Target, a DUF3710 domain-containing protein: MALFKRKKKTEDVAQARDEEPLADDASAEAGGAQAPEHGPFDISQRDVSKGYIDLGPLKLPAIAGIQIQPVFSPDKTILRMNVVIGNSVMQMMVIANPKSGGAAQEVLRATKEALEQQGAKVEVREGPWGEELVAHTVVKTQDGRDAIAPSRIFTIEGNRWALRIDLAGAALSDEKAWEPVAAVISGLVIERGDAPRAPLSVIPFTLPSELTAASEPQDDK

Starting minibinder, 63 residues: MNDEFVRELIRVLFEIFLAEYEDEDEDEDEDEYEIETYRVEYDPETGDIDFEFIGSQYISRRR

Structure prediction before any mutation:
């Protein structure tokens, strides 16, 4: 165990030596102390036993009339969750964030690069939860013509997690459409869990039993 | 009307997801994603939360 060289190898390698990134503590102190409507919250900061829909790493405030849309991959995992509020859609993804942080900046950088390589115009601006992308993507309409689709993409960091939100629809330009979207985001609660995960890996969603019973109560035992 | 507009928004967001994660695997096959839609029903006086299944839609990777 005696270390001759300060920085020798094995630990320097992937071992986060970023134990003291001061920025992380701001979230714990701001969220816990004033606990205003500035979620998303960490599960340690909020009681979700009532009034929340349990989607695994994400606890969604129950609001009559919104829609939720699990997006099932071909292997049946759910890596993205849509929430429809009026004429706005949020697509959400929960990401493992290393203790030192940085997932939001890396997602922003990688997403901007990927979209620009596909021809989108992407700008960075400051939003309510930090820097965000404003993207204008070329997409195909149902009749095969090209159209320009705007979106906002941002990632919110918490303790060992990051929540990525891709927003489209009326909330992009209409304050009255934005208000209920922002309220939902501000009420979200994230439960990263204790399972070890690679940095920046996606944490899959799960569905509450009441929801799976509504669609297909299949007995597989 | 709203429903068609919202469906196009969902498709746009799905394409953004694909642009980042699809890259080079077996995405030429018939990879098919299913999106299920549930409307939330919530009674704040009782705390009851229920769901109404609206339907499914399927999106294939088509490049």
């Amino acid at each position: 165990m005696a270390l001759f060289k300060r920085k020798k190898k094995t630990e320097d390698v992937a071992q986060a030596r970023d134990e003291e990134p001061l920025a992380d503590d701001a979230s714990a102190e701001a969220g816990g102390a004033q606990a205003p409507e500035h979620g998303p919250f960490d599960i340690s900061q909020r009681d979700v036993s009532k009034g929340y829909i349990d989607l695994g790493p994400l606890k969604l405030p129950a609001i009559a009339g919104i829609q939720i849309q699990p997006v099932f991959s071909p292997d049946k995992t759910i890596l993205r969750m849509n929430v429809v509020i009026g004429n706005s859609v949020m697509q959400m993804m929960v990401i493992a964030n290393p203790k030192s942080g940085g997932a939001a900046q890396e997602v922003l950088r990688a997403t901007k690069e990927a979209l620009e390589q596909q021809g989108a115009k992407v700008e960075v601006r400051e939003g309510p939860w930090g820097e965000e992308l404003v993207a204008h993507t070329v997409v195909k309409t149902q009749d095969g013509r090209d159209a320009i689709a705007p979106s906002r993409i941002f990632t919110i960091e918490g303790n060992r997690w990051a929540l990525r939100i891709d927003l489209a629809g009326a909330a992009l330009s209409d304050e009255k459409a934005w208000e209920p979207v922002a309220a939902v985001i501000s009420g979200l609660v994230i439960e990263r869990g204790d399972a070890p995960r690679a940095p920046l890996s996606v944490i899959p969603f799960t569905l509450p039993s009441e929801l799976t019973a509504a669609s297909e109560p299949q007995d597989d035992k | 009307m709203n429903d068609e507009f919202v469906r196009e928004l969902i498709r746009v967001l799905f394409e953004i997801f694909l642009a980042e994660y699809e890259d080079e695997d077996e995405d030429e096959d018939e990879d098919e994603y299913e999106i299920e839609t549930y409307r939330v029903e919530y009674d704040p006086e009782t705390g009851d939360i229920d769901f109404e299944f609206i339907g499914s839609q399927y999106i294939s990777r088509r490049r």

The binder's first strand pairs, backbone to backbone, with the target strand running from G65 to F72. Its helix lays L9, I10, V12, L13 and I16 across a target surface that includes V89, A149, I153 and A168, while binder E20 forms a salt bridge with target R164. Binder V40, I49 and F51 gather around target I53.

All structures and binding outcomes here are computed, not measured. Each candidate is made from the parent sequence, meaning the best design so far, and compared with it. Residues belong to the binder unless identified as the target's.

## Candidate 1

Q: What does V12I/T37H do to the starting design?

A: Predicted affinity stays about the same, so neither change is kept. On the helix, I12 retains target A149 but loses target V139. On the first strand, H37 still touches target Q69 but lacks threonine's hydrogen bond to it and leaves target Q67. New contacts, I16 with target T137 and I54 with target Q67, may compensate.

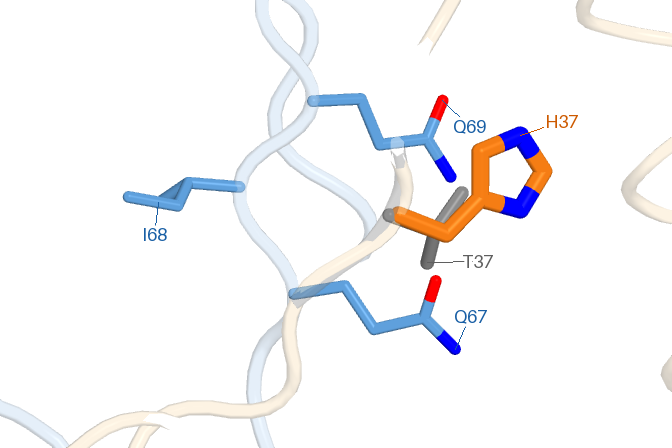
T37H beside target Q67, I68 and Q69, with the old side chain gray, the new one orange and target residues blue. Here and below, any dashes link polar atoms that lie close in one sampled model; the text goes by what most predictions agree on, which may be fewer bonds.

## Candidate 2

Q: How does E4I/V40I fare?

A: The modelled interaction is essentially unchanged, and the parent sequence stays. Helix position 4 gives up only a glancing contact with target Q142. In the strand, the larger I40 reaches target I68 and preserves the backbone hydrogen bonds to target G65 and I66, so the extra carbon fits without evident benefit.

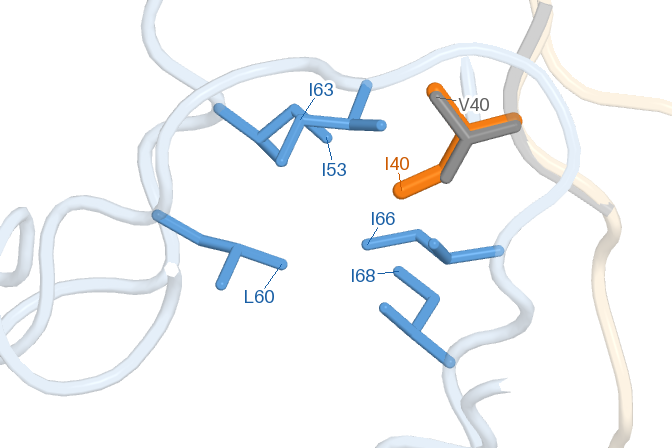
V40I among target I53, I63, I66 and I68.

## Candidate 3

Q: What follows from L9H/F53L?

A: The pair is computed to be neutral and is dropped. H9 stays against target A168 and G169 but loses target S88 and V89, while V6 picks up target N87. Leucine thus seems dispensable at position 9. On the second strand, either residue at 53 only grazes target A214 and S215.

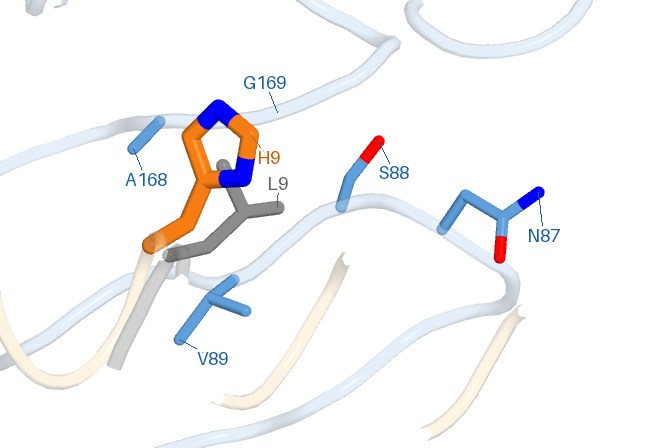
L9H near target S88, V89, A168 and G169.

## Candidate 4

Q: F5V/L9V shrinks two helix side chains. What is the result?

A: Predicted affinity holds level, and the parent sequence remains. Both valines meet target A149, abandoning partners that include target N87, V89 and G169. E4 gains a hydrogen bond to the backbone of target Q142, while V6, I10 and V12 shed contacts. The helix appears to settle into a different but comparable position.

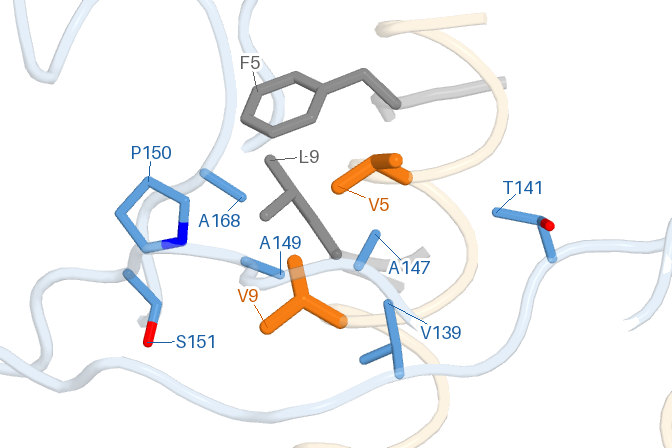
L9V and F5V near target V139, A149 and A168, with the old binder laid onto the new pose.

## Candidate 5

Q: Does Y21W/Y33M alter the modelled interaction?

A: Not appreciably, and neither change is carried forward. Helix position 21 has no stable target partner with either ring. In the first strand, M33 touches target V71 where tyrosine lay against target S73 and P74, apparently an even trade.

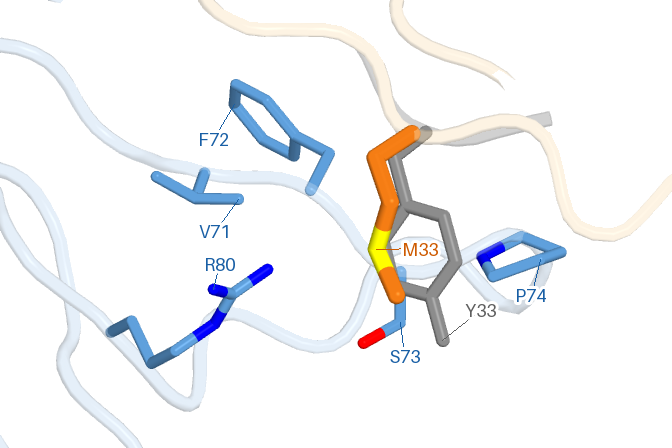
Y33M alongside target V71, F72, S73 and P74.

## Candidate 6

Q: What happens with two methionines in the helix, I10M/R11M?

A: The computed effect is negligible, so the parent sequence stands. I10 rested on target Q69 and V89, whereas M10 only skims target Q69 and N82. Position 11 loses a faint contact with target K140, and E34 gains one with target F72. The looser fit at position 10 has no evident cost in this pairing.

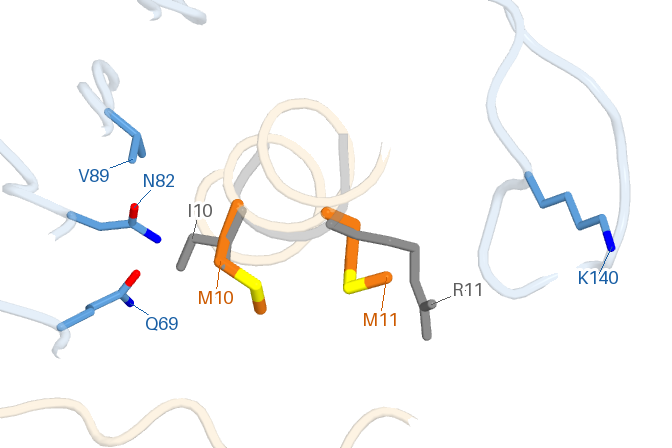
I10M and R11M with target Q69, N82, V89 and K140.

## Candidate 7

Q: E32I/E36Q removes two negative charges from the first strand. How does it compare?

A: Predicted affinity is much the same, and the pair is set aside. Position 32 remains at the fringe of target F72, S73 and P74. Q36 leans on target P70 as well as F72 and keeps the hydrogen bond to target P70, which uses backbone atoms and so needs no particular side chain.

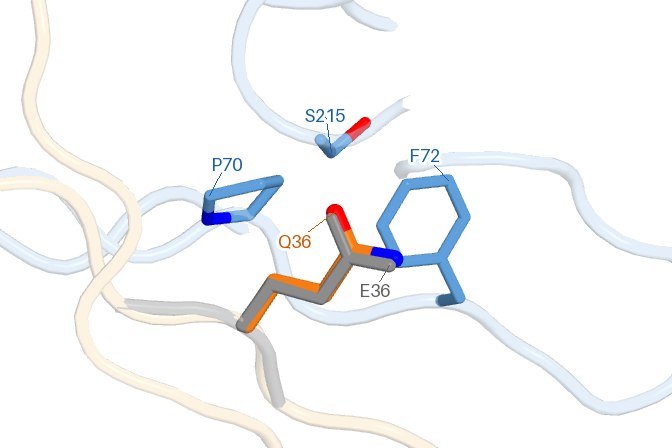
E36Q next to target P70, F72 and S215.

## Candidate 8

Q: What is the effect of A19K/E36Q?

A: The modelled interaction gets neither stronger nor weaker, leaving the parent sequence in place. From the helix, alanine reached only target Q118; the long lysine also meets target T137 and hydrogen-bonds to the backbone of target V138. Q36 behaves as before. The cost of restraining and partly desolvating lysine may cancel the added contacts.

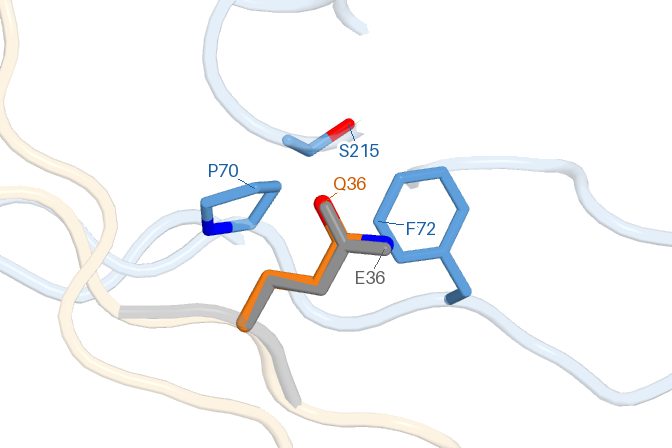
E36Q with target P70, F72 and S215.

## Candidate 9

Q: F14V/F51M replaces two aromatic residues. What happens?

A: The changes are computed to be neutral and are not retained. On the second strand, M51 holds target I53 and L211 but loses the ring's contacts with target I68, P208 and E210. In the helix, V14 meets target V71 and F17 gains target M93, while V12 and I16 lose contacts. Gains and losses may balance.

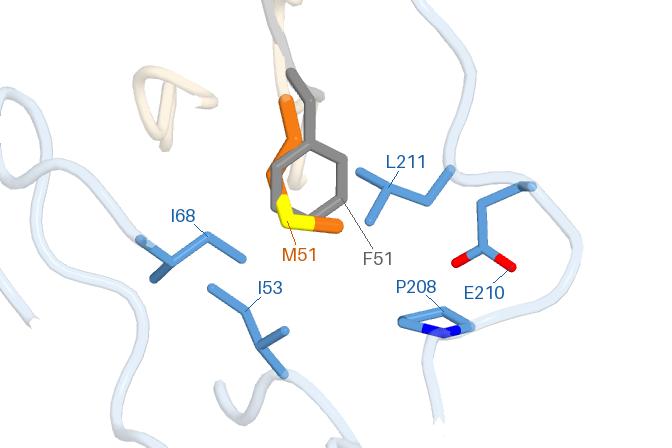
F51M among target I53, I68, P208, E210 and L211.

## Candidate 10

Q: Where does A19M/R39E leave predicted affinity?

A: About where it was, so the parent sequence continues. M19 extends beyond target Q118 to L115, T137 and V139, yet, as with lysine, a longer reach brings no clear advantage. Strand position 39 keeps target G65 and adds Q67 despite the charge reversal, suggesting little charge preference there.

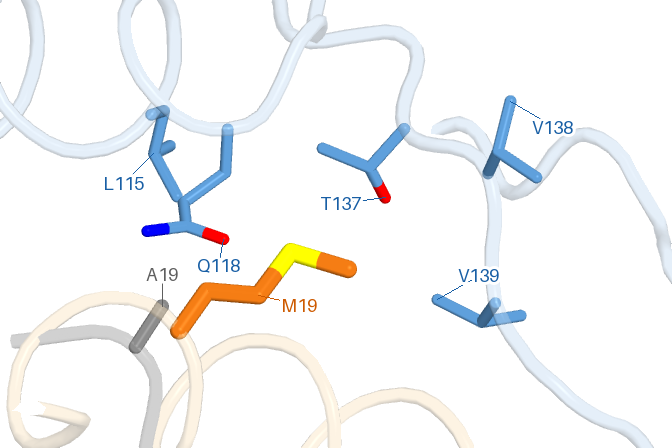
A19M beside target L115, Q118, T137 and V139.

## Candidate 11

Q: How does the design respond to D29E/D31E in its acidic loop?

A: The modelled interaction hardly moves, and the changes are discarded. Each adds a methylene while preserving the charge. Position 29 still lacks a lasting target partner, and E31 rests against target P74 just as aspartate did.

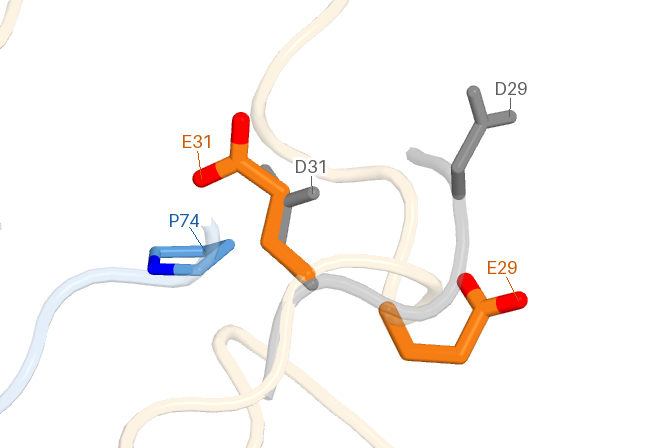
D31E and D29E shown with target P74.

## Candidate 12

Q: What comes of E34I/F53M, one change in each strand?

A: Predicted affinity shows no real shift, and the parent sequence is retained. Isoleucine generally suits strands, and I34 preserves the backbone hydrogen bond to target F72, but it adds no contact. M53 loses only a marginal touch on target A214 and S215.

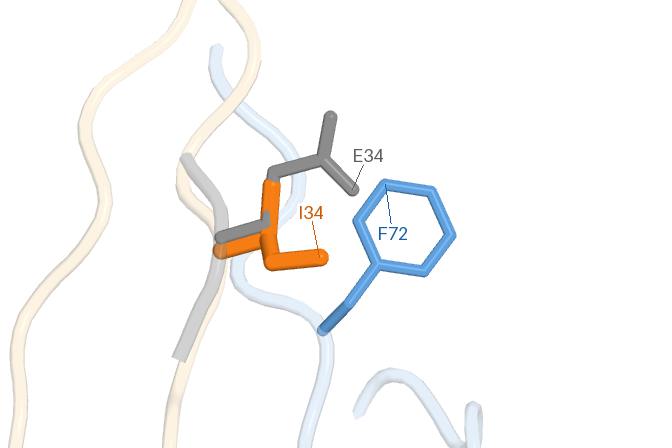
E34I next to target F72.

## Candidate 13

Q: Y33L/I35L puts two leucines in the first strand. How does it fare?

A: It is computed to be on a par with the parent sequence, which stays. Like methionine earlier, L33 exchanges target S73 and P74 for V71. L35 covers target Q69 and V71 as isoleucine did, so either branching pattern seems acceptable.

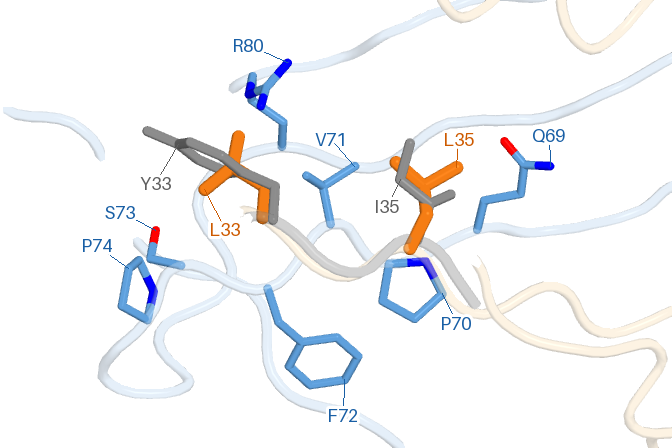
Y33L and I35L along target Q69, V71, S73 and P74.

## Candidate 14

Q: What does E36M/Y42I do?

A: It leaves the modelled interaction about as strong and is not adopted. M36 maintains the backbone bond to target P70 and the contact with target F72. Farther along the strand, I42 swaps target G51 for I63 while keeping target A62 and A64, suggesting that an aliphatic group can stand in for the ring.

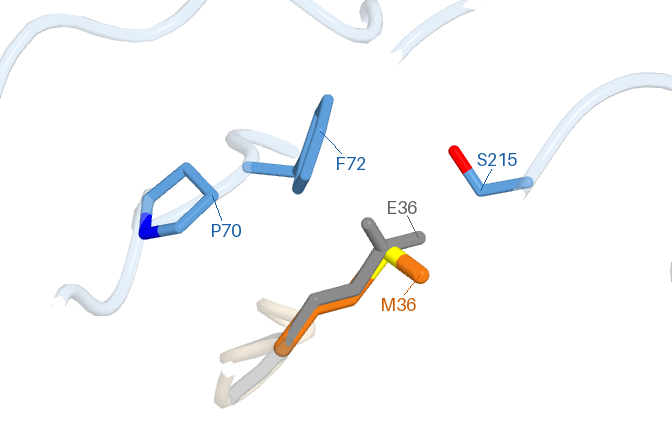
E36M near target P70, F72 and S215.

## Candidate 15

Q: E34F/V40F adds two rings to the first strand. What is the outcome?

A: Predicted affinity is roughly unchanged, so the parent sequence carries on. F34 adds side-chain contact with target F72. F40 reaches target A62 and I63 but loses the backbone hydrogen bonds to target G65 and I66, and R39, Y42 and I49 also lose contacts. The bulky ring probably buys nonpolar contact at the expense of strand pairing.

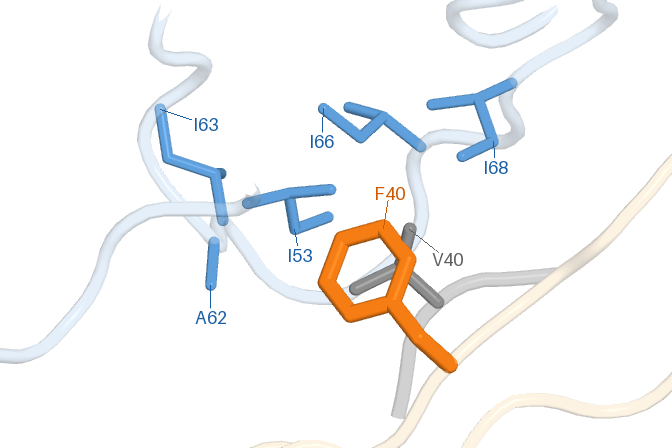
V40F among target I53, A62, I63 and I66.

## Candidate 16

Q: D3Q/E15Q turns two acidic helix residues into amides. How does it compare?

A: Predicted affinity rises, and this candidate becomes the parent sequence. E15 had no consistent partner, whereas Q15 lies against target V139; a neutral amide is plausibly easier than a carboxylate to place beside a nonpolar group. Q3 has no stable contact, though nearby M1 now meets target G86 and N2 makes a backbone hydrogen bond to target N87. Neither change is tested alone, so the credit belongs to the pair.

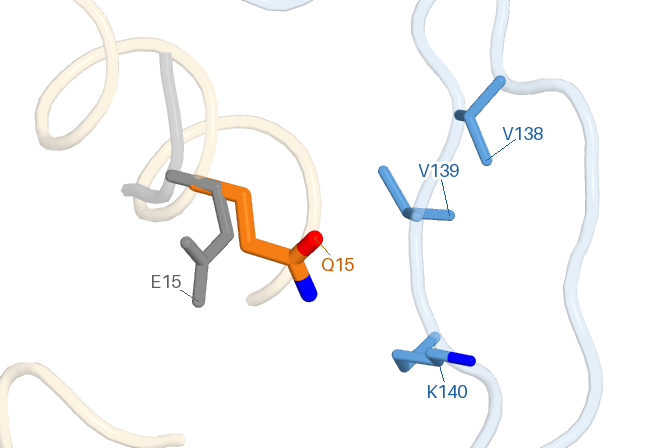
E15Q beside target V138, V139 and K140.

## Candidate 17

Q: What does E20L/V40I do to the new parent sequence?

A: The computed result is a tie, and the pair is left behind. L20 still touches target T111 but gives up the hydrogen bond to it and the salt bridge with target R164. I40 adds target I63 and I68, and L13 gains a backbone hydrogen bond to target Q91. Either the lost polar contacts contribute little or the gains offset them.

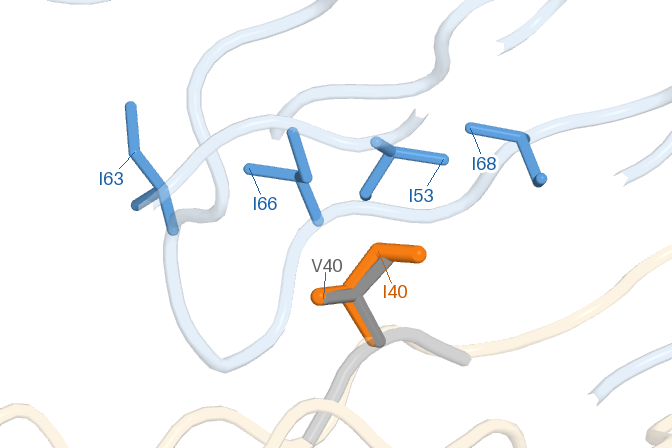
V40I with target I53, I63, I66 and I68.

## Candidate 18

Q: What is the effect of L9Q/E32I?

A: The modelled interaction gets stronger, and both changes are kept. Q9 loses target A168 but stays against target V89 and G169, adding a hydrogen bond to the latter's backbone that leucine's side chain cannot make. V6 also gains target N87. I32, like the glutamate before it, only brushes target F72, S73 and P74. The new hydrogen bond is a plausible cause, since histidine and valine at position 9 lacked it and E32I brought no gain in candidate 7, but L9Q is never isolated.

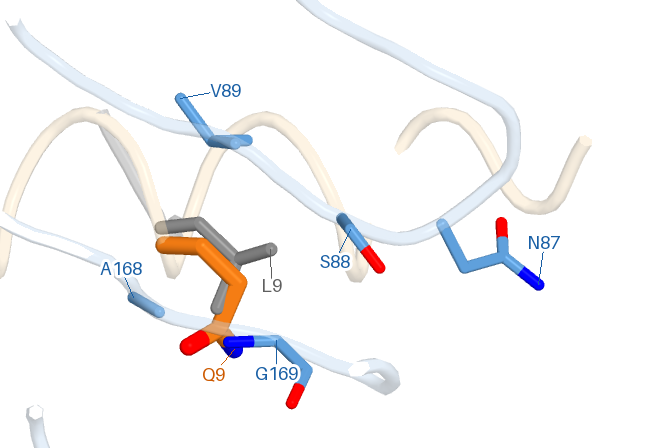
L9Q near target N87, V89, A168 and G169.

## The resulting design

The best design overall is candidate 18, which carries D3Q/L9Q/E15Q/E32I. Its predicted affinity is higher than that of the start, and its interface is modelled with confidence. In this model, Q15 also hydrogen-bonds to the backbone of target K140.

Final sequence: MNQEFVREQIRVLFQIFLAEYEDEDEDEDEDIYEIETYRVEYDPETGDIDFEFIGSQYISRRR

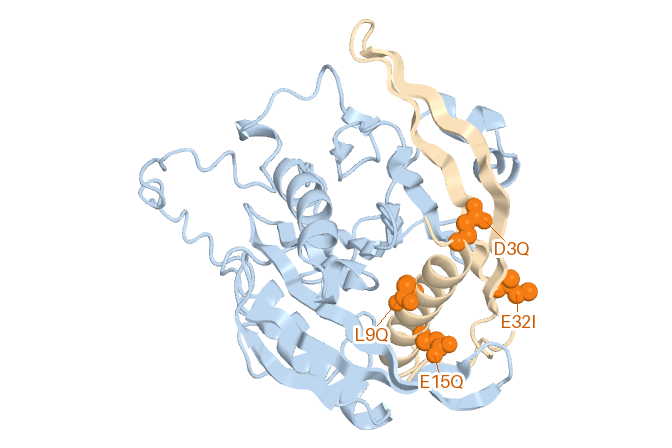
The whole final complex, with the target pale blue, the binder pale orange and side chains that differ from the start as orange spheres.

## What this target wants

The predictions favor a helix with a nonpolar face bordered by neutral polar side chains. V6, I10, V12, L13 and I16 cover the target surface around V84, V89, A149 and I153. Glutamines at 9 and 15 both touch target valines and hydrogen-bond to the target backbone, although each arrived with a second change. E20 pairs with target R164, but leucine is tolerated there alongside V40I.

The favored design also pairs its first strand with the target through the backbones of positions 34, 36, 38 and 40. Side chains at 34 and 36 can vary widely. Valine or isoleucine at 40 preserves the pairing and joins the hydrophobic I49 and F51 around target I53. L13, I16, Y38 and I49 sit in the interface but are never varied, so their preferences remain untested.

No candidate is computed to be clearly unfavorable, so the cautions are mild. Phenylalanine at 40 comes with lost backbone bonds and no net gain, longer side chains at 19 add contacts without raising predicted affinity, and the changes tried at peripheral positions 21, 29 and 53 show no benefit. The predictions favor keeping the strand pairing and nonpolar core, and placing uncharged hydrogen-bonding groups within reach of the target backbone.